Mutating a nanobody against a bacterial MmgE/PrpD family protein

The target, an MmgE/PrpD family protein: MAYELELLEAKIPEPFNGSLKLGINHSGKQAATLDLTWTKENFTAQFNGFGPGMPEPAHPTHFIKAAIDAINTNKQSPNESVENVFARLSPSFEI

The starting nanobody, numbered sequentially rather than by an antibody scheme: QWQLVESGGGLVQAGGSLRLSCTASGRDLFIITTGWYRQTAGNEREWVAYINFFGSTEYADSVKGRFTISRDNAKNTVYLQMNSLKPEDTAVYYCAAPGLTLGGSVPGSGPRSWGQGTPVTVSS

Predicted structure:
């Protein structure tokens, strides 16, 4: 199943303490959201909105990895901000 | 559920180099922040280097310019390249993964993970 990411919110004051809210779109419709929050010691992921029309991923950590890899793969330099990536394109991946 | 395994430690002369490896097995969580710590006898573990899931790095002042952290996602491995080693770098080196909290319909929370440690001795 193919997914496209949409940036809903980014609060990244520095690389090791931040948050992202991502829309998870399928066929042009937002089916769910993924909220990420991290520090040096903790990583939190919250999936919201998956339901009968768009079932939850069977392997949530693989899904989170695929979403992050899609963002990273589309960076033009290692230090490009997440906001700049999303200004250019909607990262996509298949699971 | 997953284990972190450090390797690459040993005895080396001052001015020498070593590369430490931290490989995760089990769950595929290498995408989150990974850090290296070290501990000398009688002291608390001290932070050495971090790499986050976007590839940004940060180093303790004592190792800047000498140590480099990197990641190979295909091998689920994080490296610490240690150059220009000094006797003061003698310690047991640990890698750590952050605690994970998964919410919504997705269970899987767990505390911070540590490896068993790999000792490094730098002789004068």
């Amino acid at each position: 199943m193919a997914y496209e990411l949409e940036l809903l919110e980014a609060k990244i004051p520095e690389p090791f303490n931040g948050s992202l809210k991502l829309g998870i779109n399928h066929s042009g419709k937002q089916a769910a959201t993924l909220d990420l929050t991290w520090t040096k010691e903790n990583f939190t992921a919250q999936f919201n909105g998956f339901g009968p029309g768009m079932p939850e991923p069977a392997h949530p950590t693989h899904f989170i990895k695929a979403a992050i890899d899609a963002i990273n793969t589309n960076k033009q330099s290692p230090n490009e901000s997440v906001e700049n990536v999303f200004a250019r394109l909607s990262p996509s991946f298949e699971i | 559920q997953w284990q972190l395994v450090e390797s690459g430690g040993g005895l080396v002369q001052a001015g020498g180099s070593l590369r430490l490896s931290c490989t995760a097995s089990g769950r595929d969580l290498f995408i989150i922040t990974t850090g290296w710590y070290r501990q000398t006898a009688g002291n608390e573990r001290e932070w050495v280097a971090y790499i986050n899931f976007f590839g940004s790095t940060e180093y303790a002042d004592s190792v800047k310019g000498r140590f480099t952290i990197s990641r190979d996602n295909a091998k689920n491995t994080v490296y610490l390249q240690m150059n220009s080693l000094k006797p003061e770098d003698t310690a047991v080196y640990y890698c750590a993964a952050p605690g994970l909290t998964l919410g919504g319909s997705v269970p899987g929370s767990g505390p911070r993970s540590w490896g068993q440690g790999t000792p490094v001795t730098v002789s004068s």

All structures and binding effects here come from computation, not measurement.

1. Can the P98G+R112L mutant out-bind the starting design? Result: No, it is predicted to fall short. In the binder's CDR3 loop, Pro98 rests against target Glu41 and Asn42, whereas glycine hardly reaches the surface. Leu112 still touches target Glu41 but cannot form arginine's salt bridge to it. Either loss could be responsible.

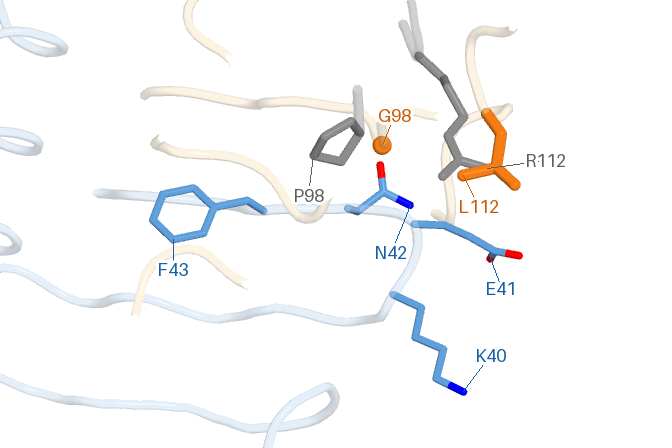
P98G+R112L near target Glu41 and Asn42, with old side chains gray, new ones orange and target residues blue. The close-ups each come from a single predicted structure, whose polar contacts are dashed; the text counts only contacts that most of the models share.

2. Should you prioritize G99T+L100I when choosing binders to make? Result: No particular reason; predicted binding is about the same. Binder Thr99 keeps glycine's backbone hydrogen bonds to target Glu41 and Phe43, while Ile100 only grazes the Phe43 that leucine leans on. The preserved backbone pairing may matter more.

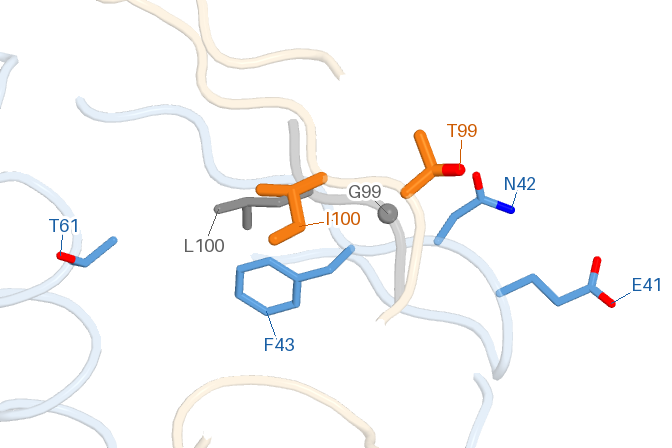
G99T+L100I beside target Glu41 and Phe43.

3. Does N52Y improve affinity? Result: No, predicted affinity drops sharply. Asn52, in CDR2, hydrogen-bonds to the backbone of target Pro15 and touches Phe16. The mutant cannot be placed reliably on the target, so poor accommodation of the bulky ring is only a guess.

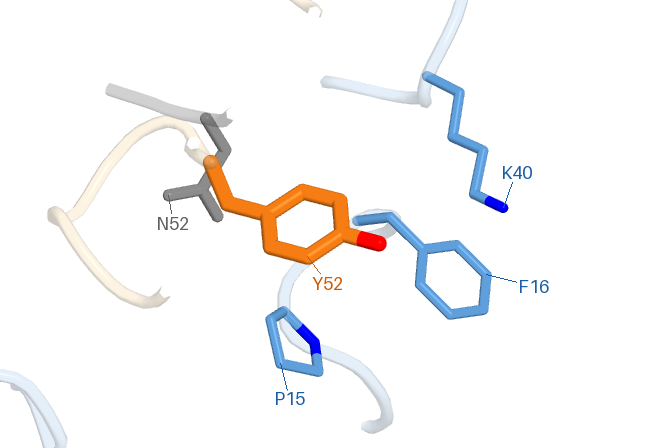
N52Y with target Pro15, Phe16 and Lys40.

4. Can L102I out-bind the running best? Result: Yes, it is predicted to. In CDR3, Leu102 merely brushes target Ala45, Thr61 and Ile64, whereas isoleucine settles against Phe47 and Pro60. Branching closer to the backbone seems to suit this hydrophobic patch. L102I is carried forward.

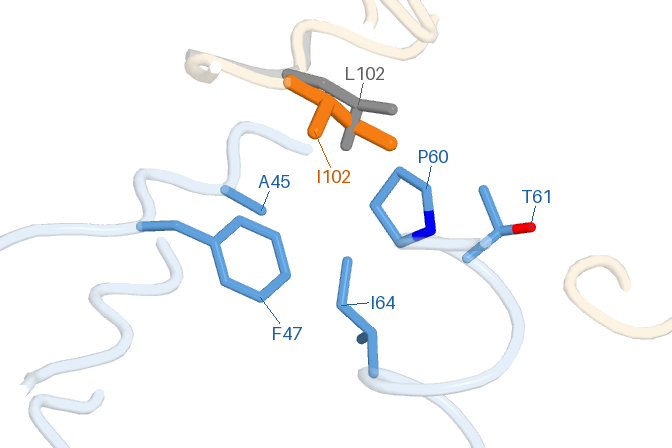
L102I among target Phe47, Pro60 and Ile64.

5. Should you prioritize I31L? Result: No, deprioritize it; predicted binding falls. Neither side chain at this CDR1 position holds a lasting contact. Elsewhere, binder Trp47, Tyr50 and Pro98 lose contacts while Asn52 and Phe54 gain them, so the effect may be indirect.

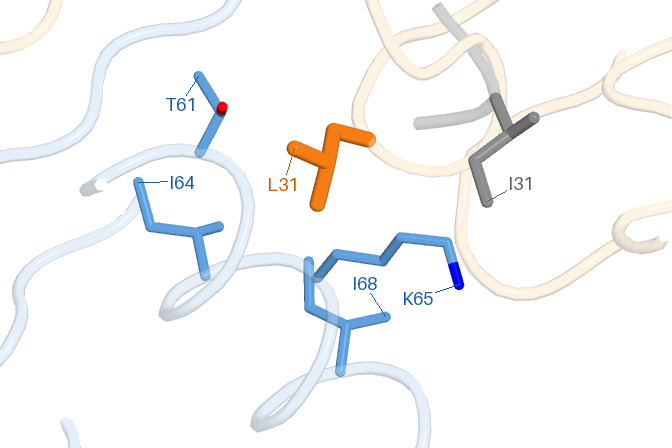
I31L near target Ile64 and Lys65, with the old binder laid onto the new pose.

6. Does N52Y+F53L improve affinity? Result: No, computed affinity drops. Binder Tyr52 touches target Pro15 and Phe16 but lacks asparagine's hydrogen bond, and binder Tyr50 loses hold of both. Leu53 retains phenylalanine's contacts with target Trp38, Phe43, Ile68 and Asn72. Given mutant 3, N52Y is the likelier cause.

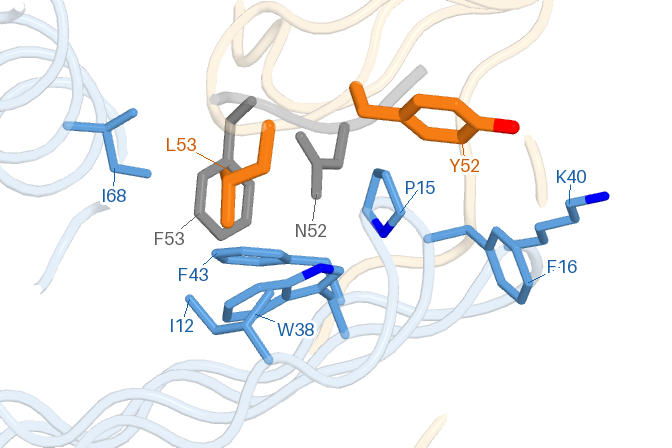
N52Y+F53L with target Pro15, Phe16, Trp38 and Phe43.

7. Can F54W+T101F out-bind the running best? Result: No, it is expected to fall short. Binder Trp54 exchanges target Ile12 and Lys75 for Trp38 and Asn72, losing a backbone hydrogen bond to Lys75. Binder Phe101 preserves the backbone pairing with target Phe43 and Ala45 and also reaches Asn42. Either larger side chain may fit less comfortably.

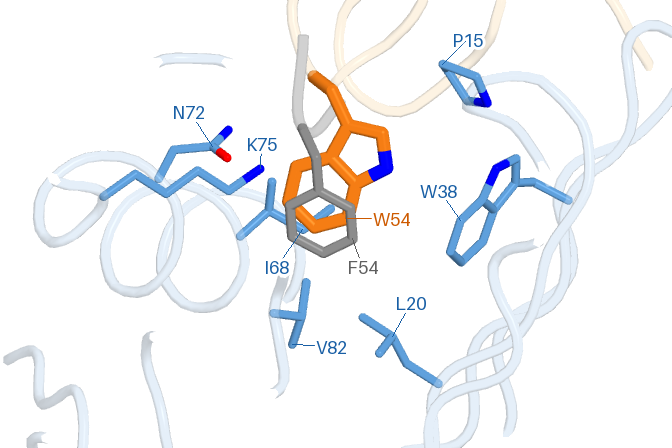
F54W among target Leu20, Trp38, Lys75 and Val82.

8. Does Y50W+R112I deserve priority? Result: No, modelled binding falls. Binder Trp50 keeps target Phe16 and Lys40 but loses Pro15. Ile112 stays against target Glu41, yet its side chain cannot donate arginine's hydrogen bond to the Lys40 backbone. The two effects cannot be separated here.

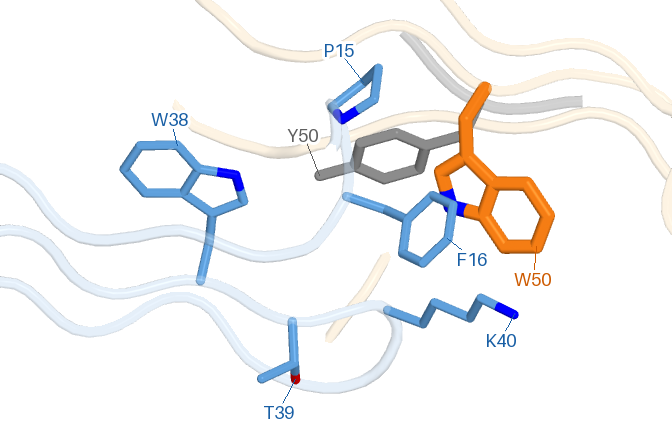
Y50W beside target Pro15, Phe16 and Lys40.

9. Does T33N improve affinity? Result: No, predicted affinity is roughly steady. Thr33, in CDR1, has no stable partner, and asparagine only skims target Trp38 and Phe43, apparently too lightly to matter. The running best keeps threonine.

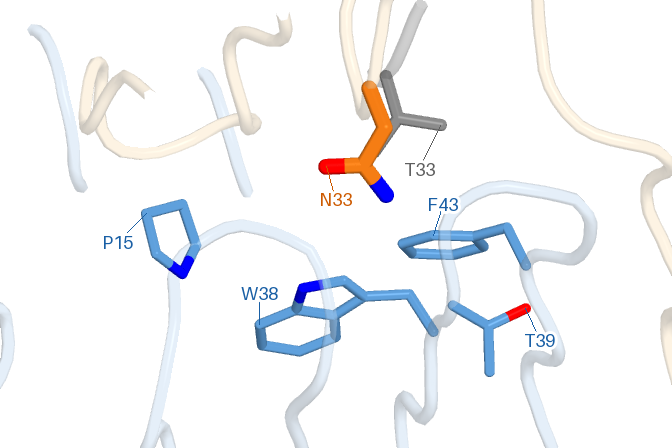
T33N near target Trp38 and Phe43.

10. Can T101N+R112Y out-bind the running best? Result: No, it is predicted to fall far short. Binder Asn101 preserves threonine's contacts with target Phe43, Thr44 and Ala45. Tyr112 loses arginine's grip on target Lys40 and Glu41, and binder Ile32 leaves target Phe43. This suggests a role for R112Y without isolating it.

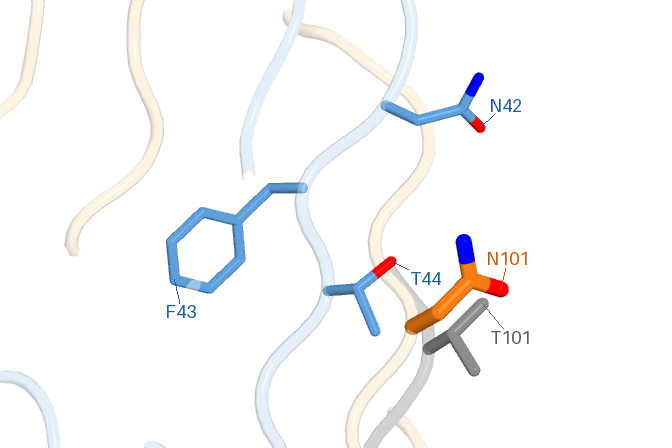
T101N alongside target Asn42, Phe43 and Thr44.

11. Should you prioritize S56T? Result: No, predicted binding falls. Both side chains at this CDR2 position touch target Pro15. Binder Ser105 loses its hydrogen bond to target Glu56, but the local contacts do not explain why an added methyl group is costly.

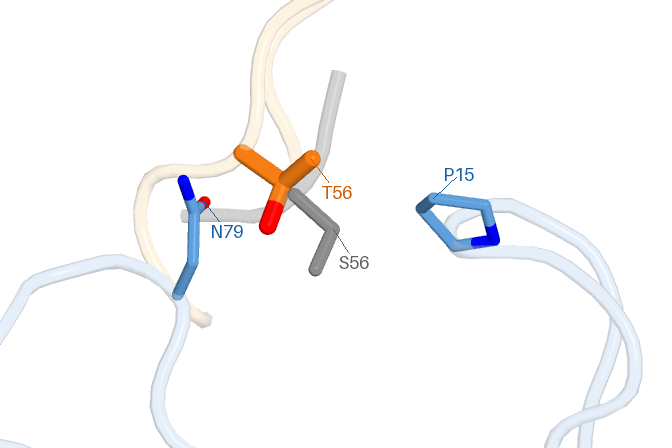
S56T near target Pro15 and Asn79.

12. Does I32A+R112E improve affinity? Result: No, computed affinity drops. Shortening binder Ile32 to alanine removes its contact with target Phe43. Glu112 forfeits the hydrogen bond to target Lys40 and scarcely meets Glu41, whose like charge may repel it. Both mutations could contribute.

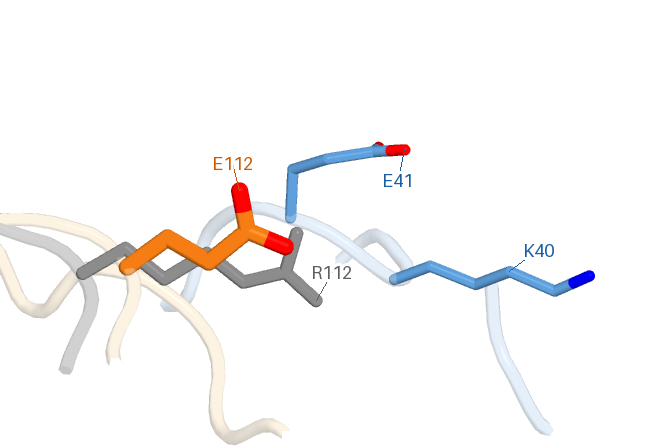
R112E beside target Lys40 and Glu41.

13. Can I32V out-bind the running best? Result: No, it falls short in the prediction. Binder Val32 still reaches target Phe43, but elsewhere contacts shift from target Pro15 toward Phe16. Isoleucine's extra carbon may help seat the binder, which would also fit the alanine result.

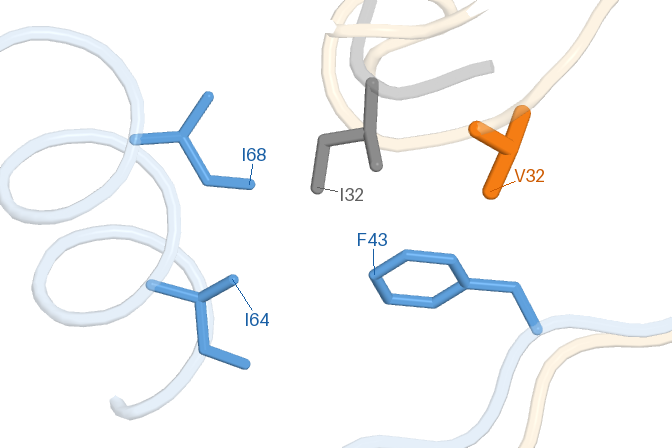
I32V with target Phe43, Ile64 and Ile68.

14. Is G103S worth prioritizing? Result: No, modelled binding falls. Binder Ser103 keeps glycine's backbone hydrogen bond with target Ala45 and adds contact with Gln46, but binder Ser105 loses its bond to target Glu56. Glycine may allow a loop shape that serine strains.

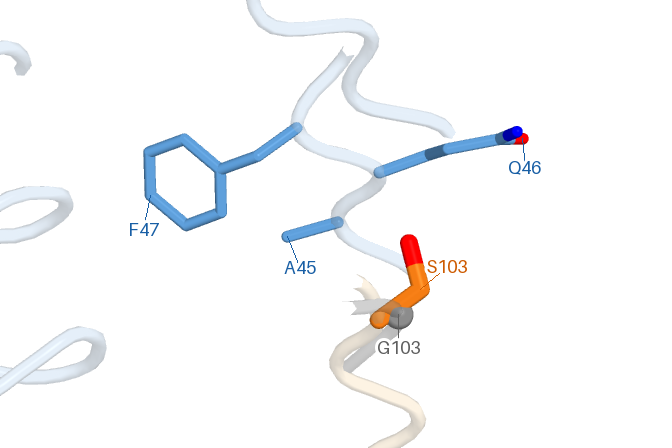
G103S alongside target Ala45, Gln46 and Phe47.

15. Does F53M+F54E improve affinity? Result: No, predicted affinity drops. Binder Met53 retains phenylalanine's partners and adds target Leu20. Glu54 gains a hydrogen bond to the backbone of target Val82 but gives up Ile12, Leu20 and Ile71. A charge in these greasy surroundings is a plausible, though unisolated, cause.

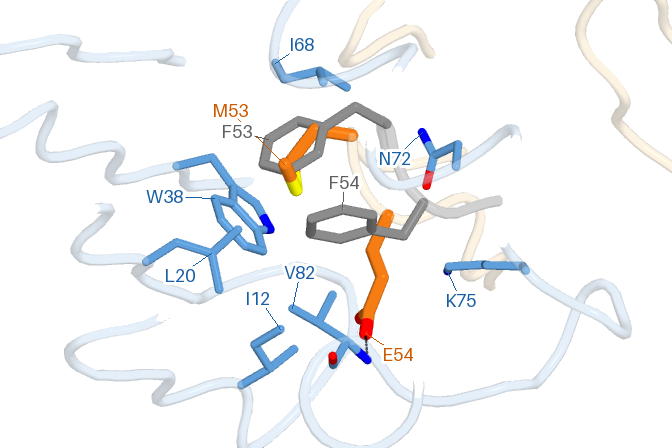
F53M+F54E among target Leu20, Trp38, Ile68 and Val82.

16. Can F54L+S109G out-bind the running best? Result: Yes, it is predicted to. Binder Leu54 touches less of the target than phenylalanine but keeps Val82 and the backbone hydrogen bond to Lys75. Neighbouring Phe53 now reaches target Leu20 and Leu36, perhaps because leucine leaves it room. Binder position 109 has no lasting contact either way, though glycine could affect the loop. Both mutations are carried forward.

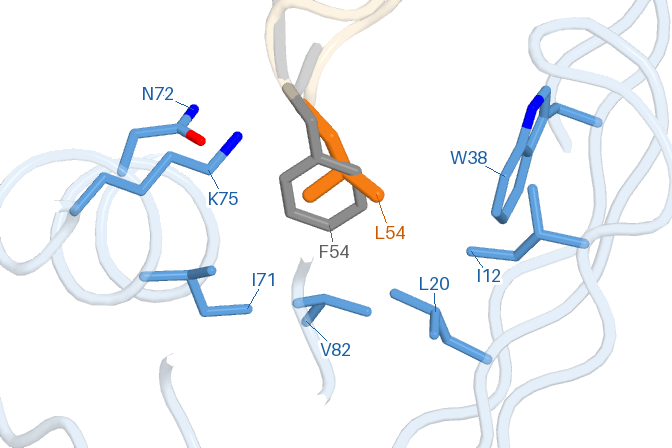
F54L among target Leu20, Lys75 and Val82.

17. Should you prioritize T33N+V106T? Result: Yes, predicted binding rises. Binder Asn33 rests against target Phe43, a contact threonine lacks, while Thr106 keeps valine's place on target Pro60. T33N alone ties in mutant 9, so the gain may come from V106T, the pairing or the changed background. Both are carried forward.

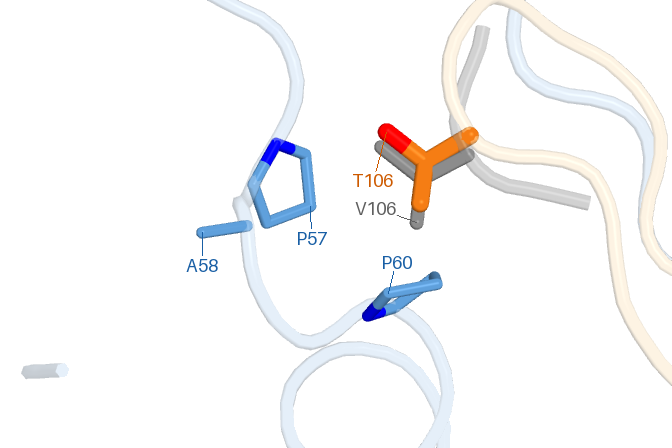
V106T near target Pro57, Ala58 and Pro60.

18. Does D28K+L29E improve affinity? Result: No, computed affinity drops steeply. In CDR1, Asp28 hydrogen-bonds to target His62 and Leu29 lies against target Ile64; neither replacement holds a contact. Reversing one charge and putting another beside a hydrophobic residue probably loosens the grip on this helix.

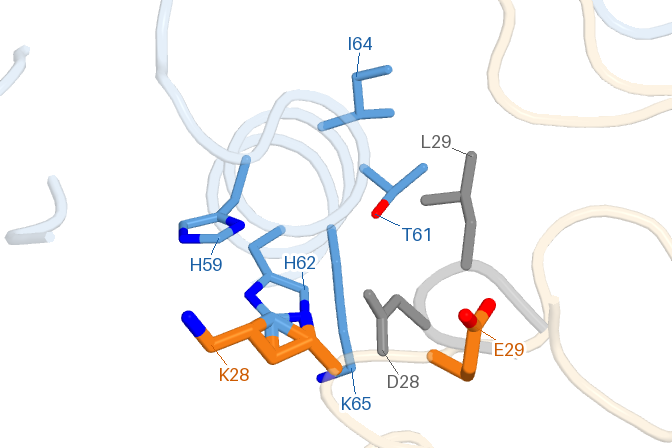
D28K+L29E beside target His62, Ile64 and Lys65.

19. Can G104L out-bind the running best? Result: No, it is expected to fall far short. Binder Leu104 presses on target Phe47 and Glu56, which glycine only brushes. However, binder Ser105 loses its backbone hydrogen bond to Glu56, and binder Trp47 and Tyr50 leave target Lys40. The added bulk may shift the whole binder.

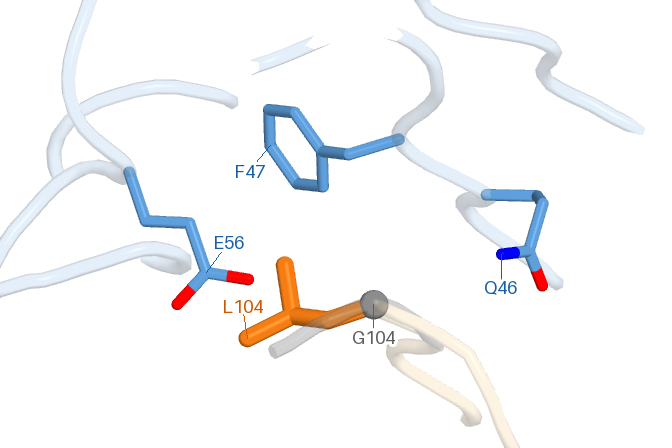
G104L with target Gln46, Phe47 and Glu56.

The best design overall carries T33N+F54L+L102I+V106T+S109G and is predicted to bind far better than the start, with a confidently modelled interface: QWQLVESGGGLVQAGGSLRLSCTASGRDLFIINTGWYRQTAGNEREWVAYINFLGSTEYADSVKGRFTISRDNAKNTVYLQMNSLKPEDTAVYYCAAPGLTIGGSTPGGGPRSWGQGTPVTVSS

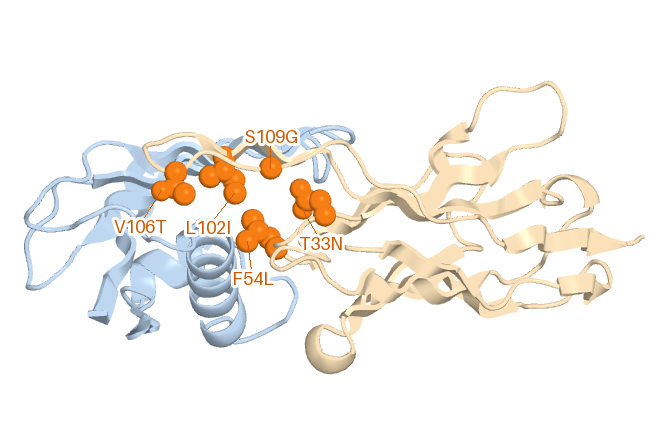
The final complex, with the target pale blue, the binder pale orange and side chains that differ from the start as orange spheres.

So what does this target want? The predictions favor a CDR3 whose backbone, at Gly99, Thr101 and Gly103, pairs with the target from Glu41 to Phe47. Binder Ile102, against target Phe47 and Pro60, is the only gain traced to a single mutation. Glycine is preferred at binder positions 103 and 104, beside Ser105 and its hydrogen bonding to target Glu56. Binder Arg112 appears worth keeping at target Lys40 and Glu41, although its replacements all come with a second mutation.

In CDR1 and CDR2, the predictions favor hydrophobic Ile32 on target Phe43, and Phe53 among target Leu20, Leu36 and Trp38, with a medium-sized leucine at 54. They also favor binder Tyr50 and the small, polar Asn52 and Ser56 around target Pro15, and binder Asp28 and Leu29 on target His62 and Ile64.

On the binder, they disfavor extra bulk at 52, 56, 103 and 104, leucine at 31 and a shorter side chain at 32. Paired mutations also caution against lysine at 28, tryptophan at 50 or 54, and glutamate at 29, 54 or 112.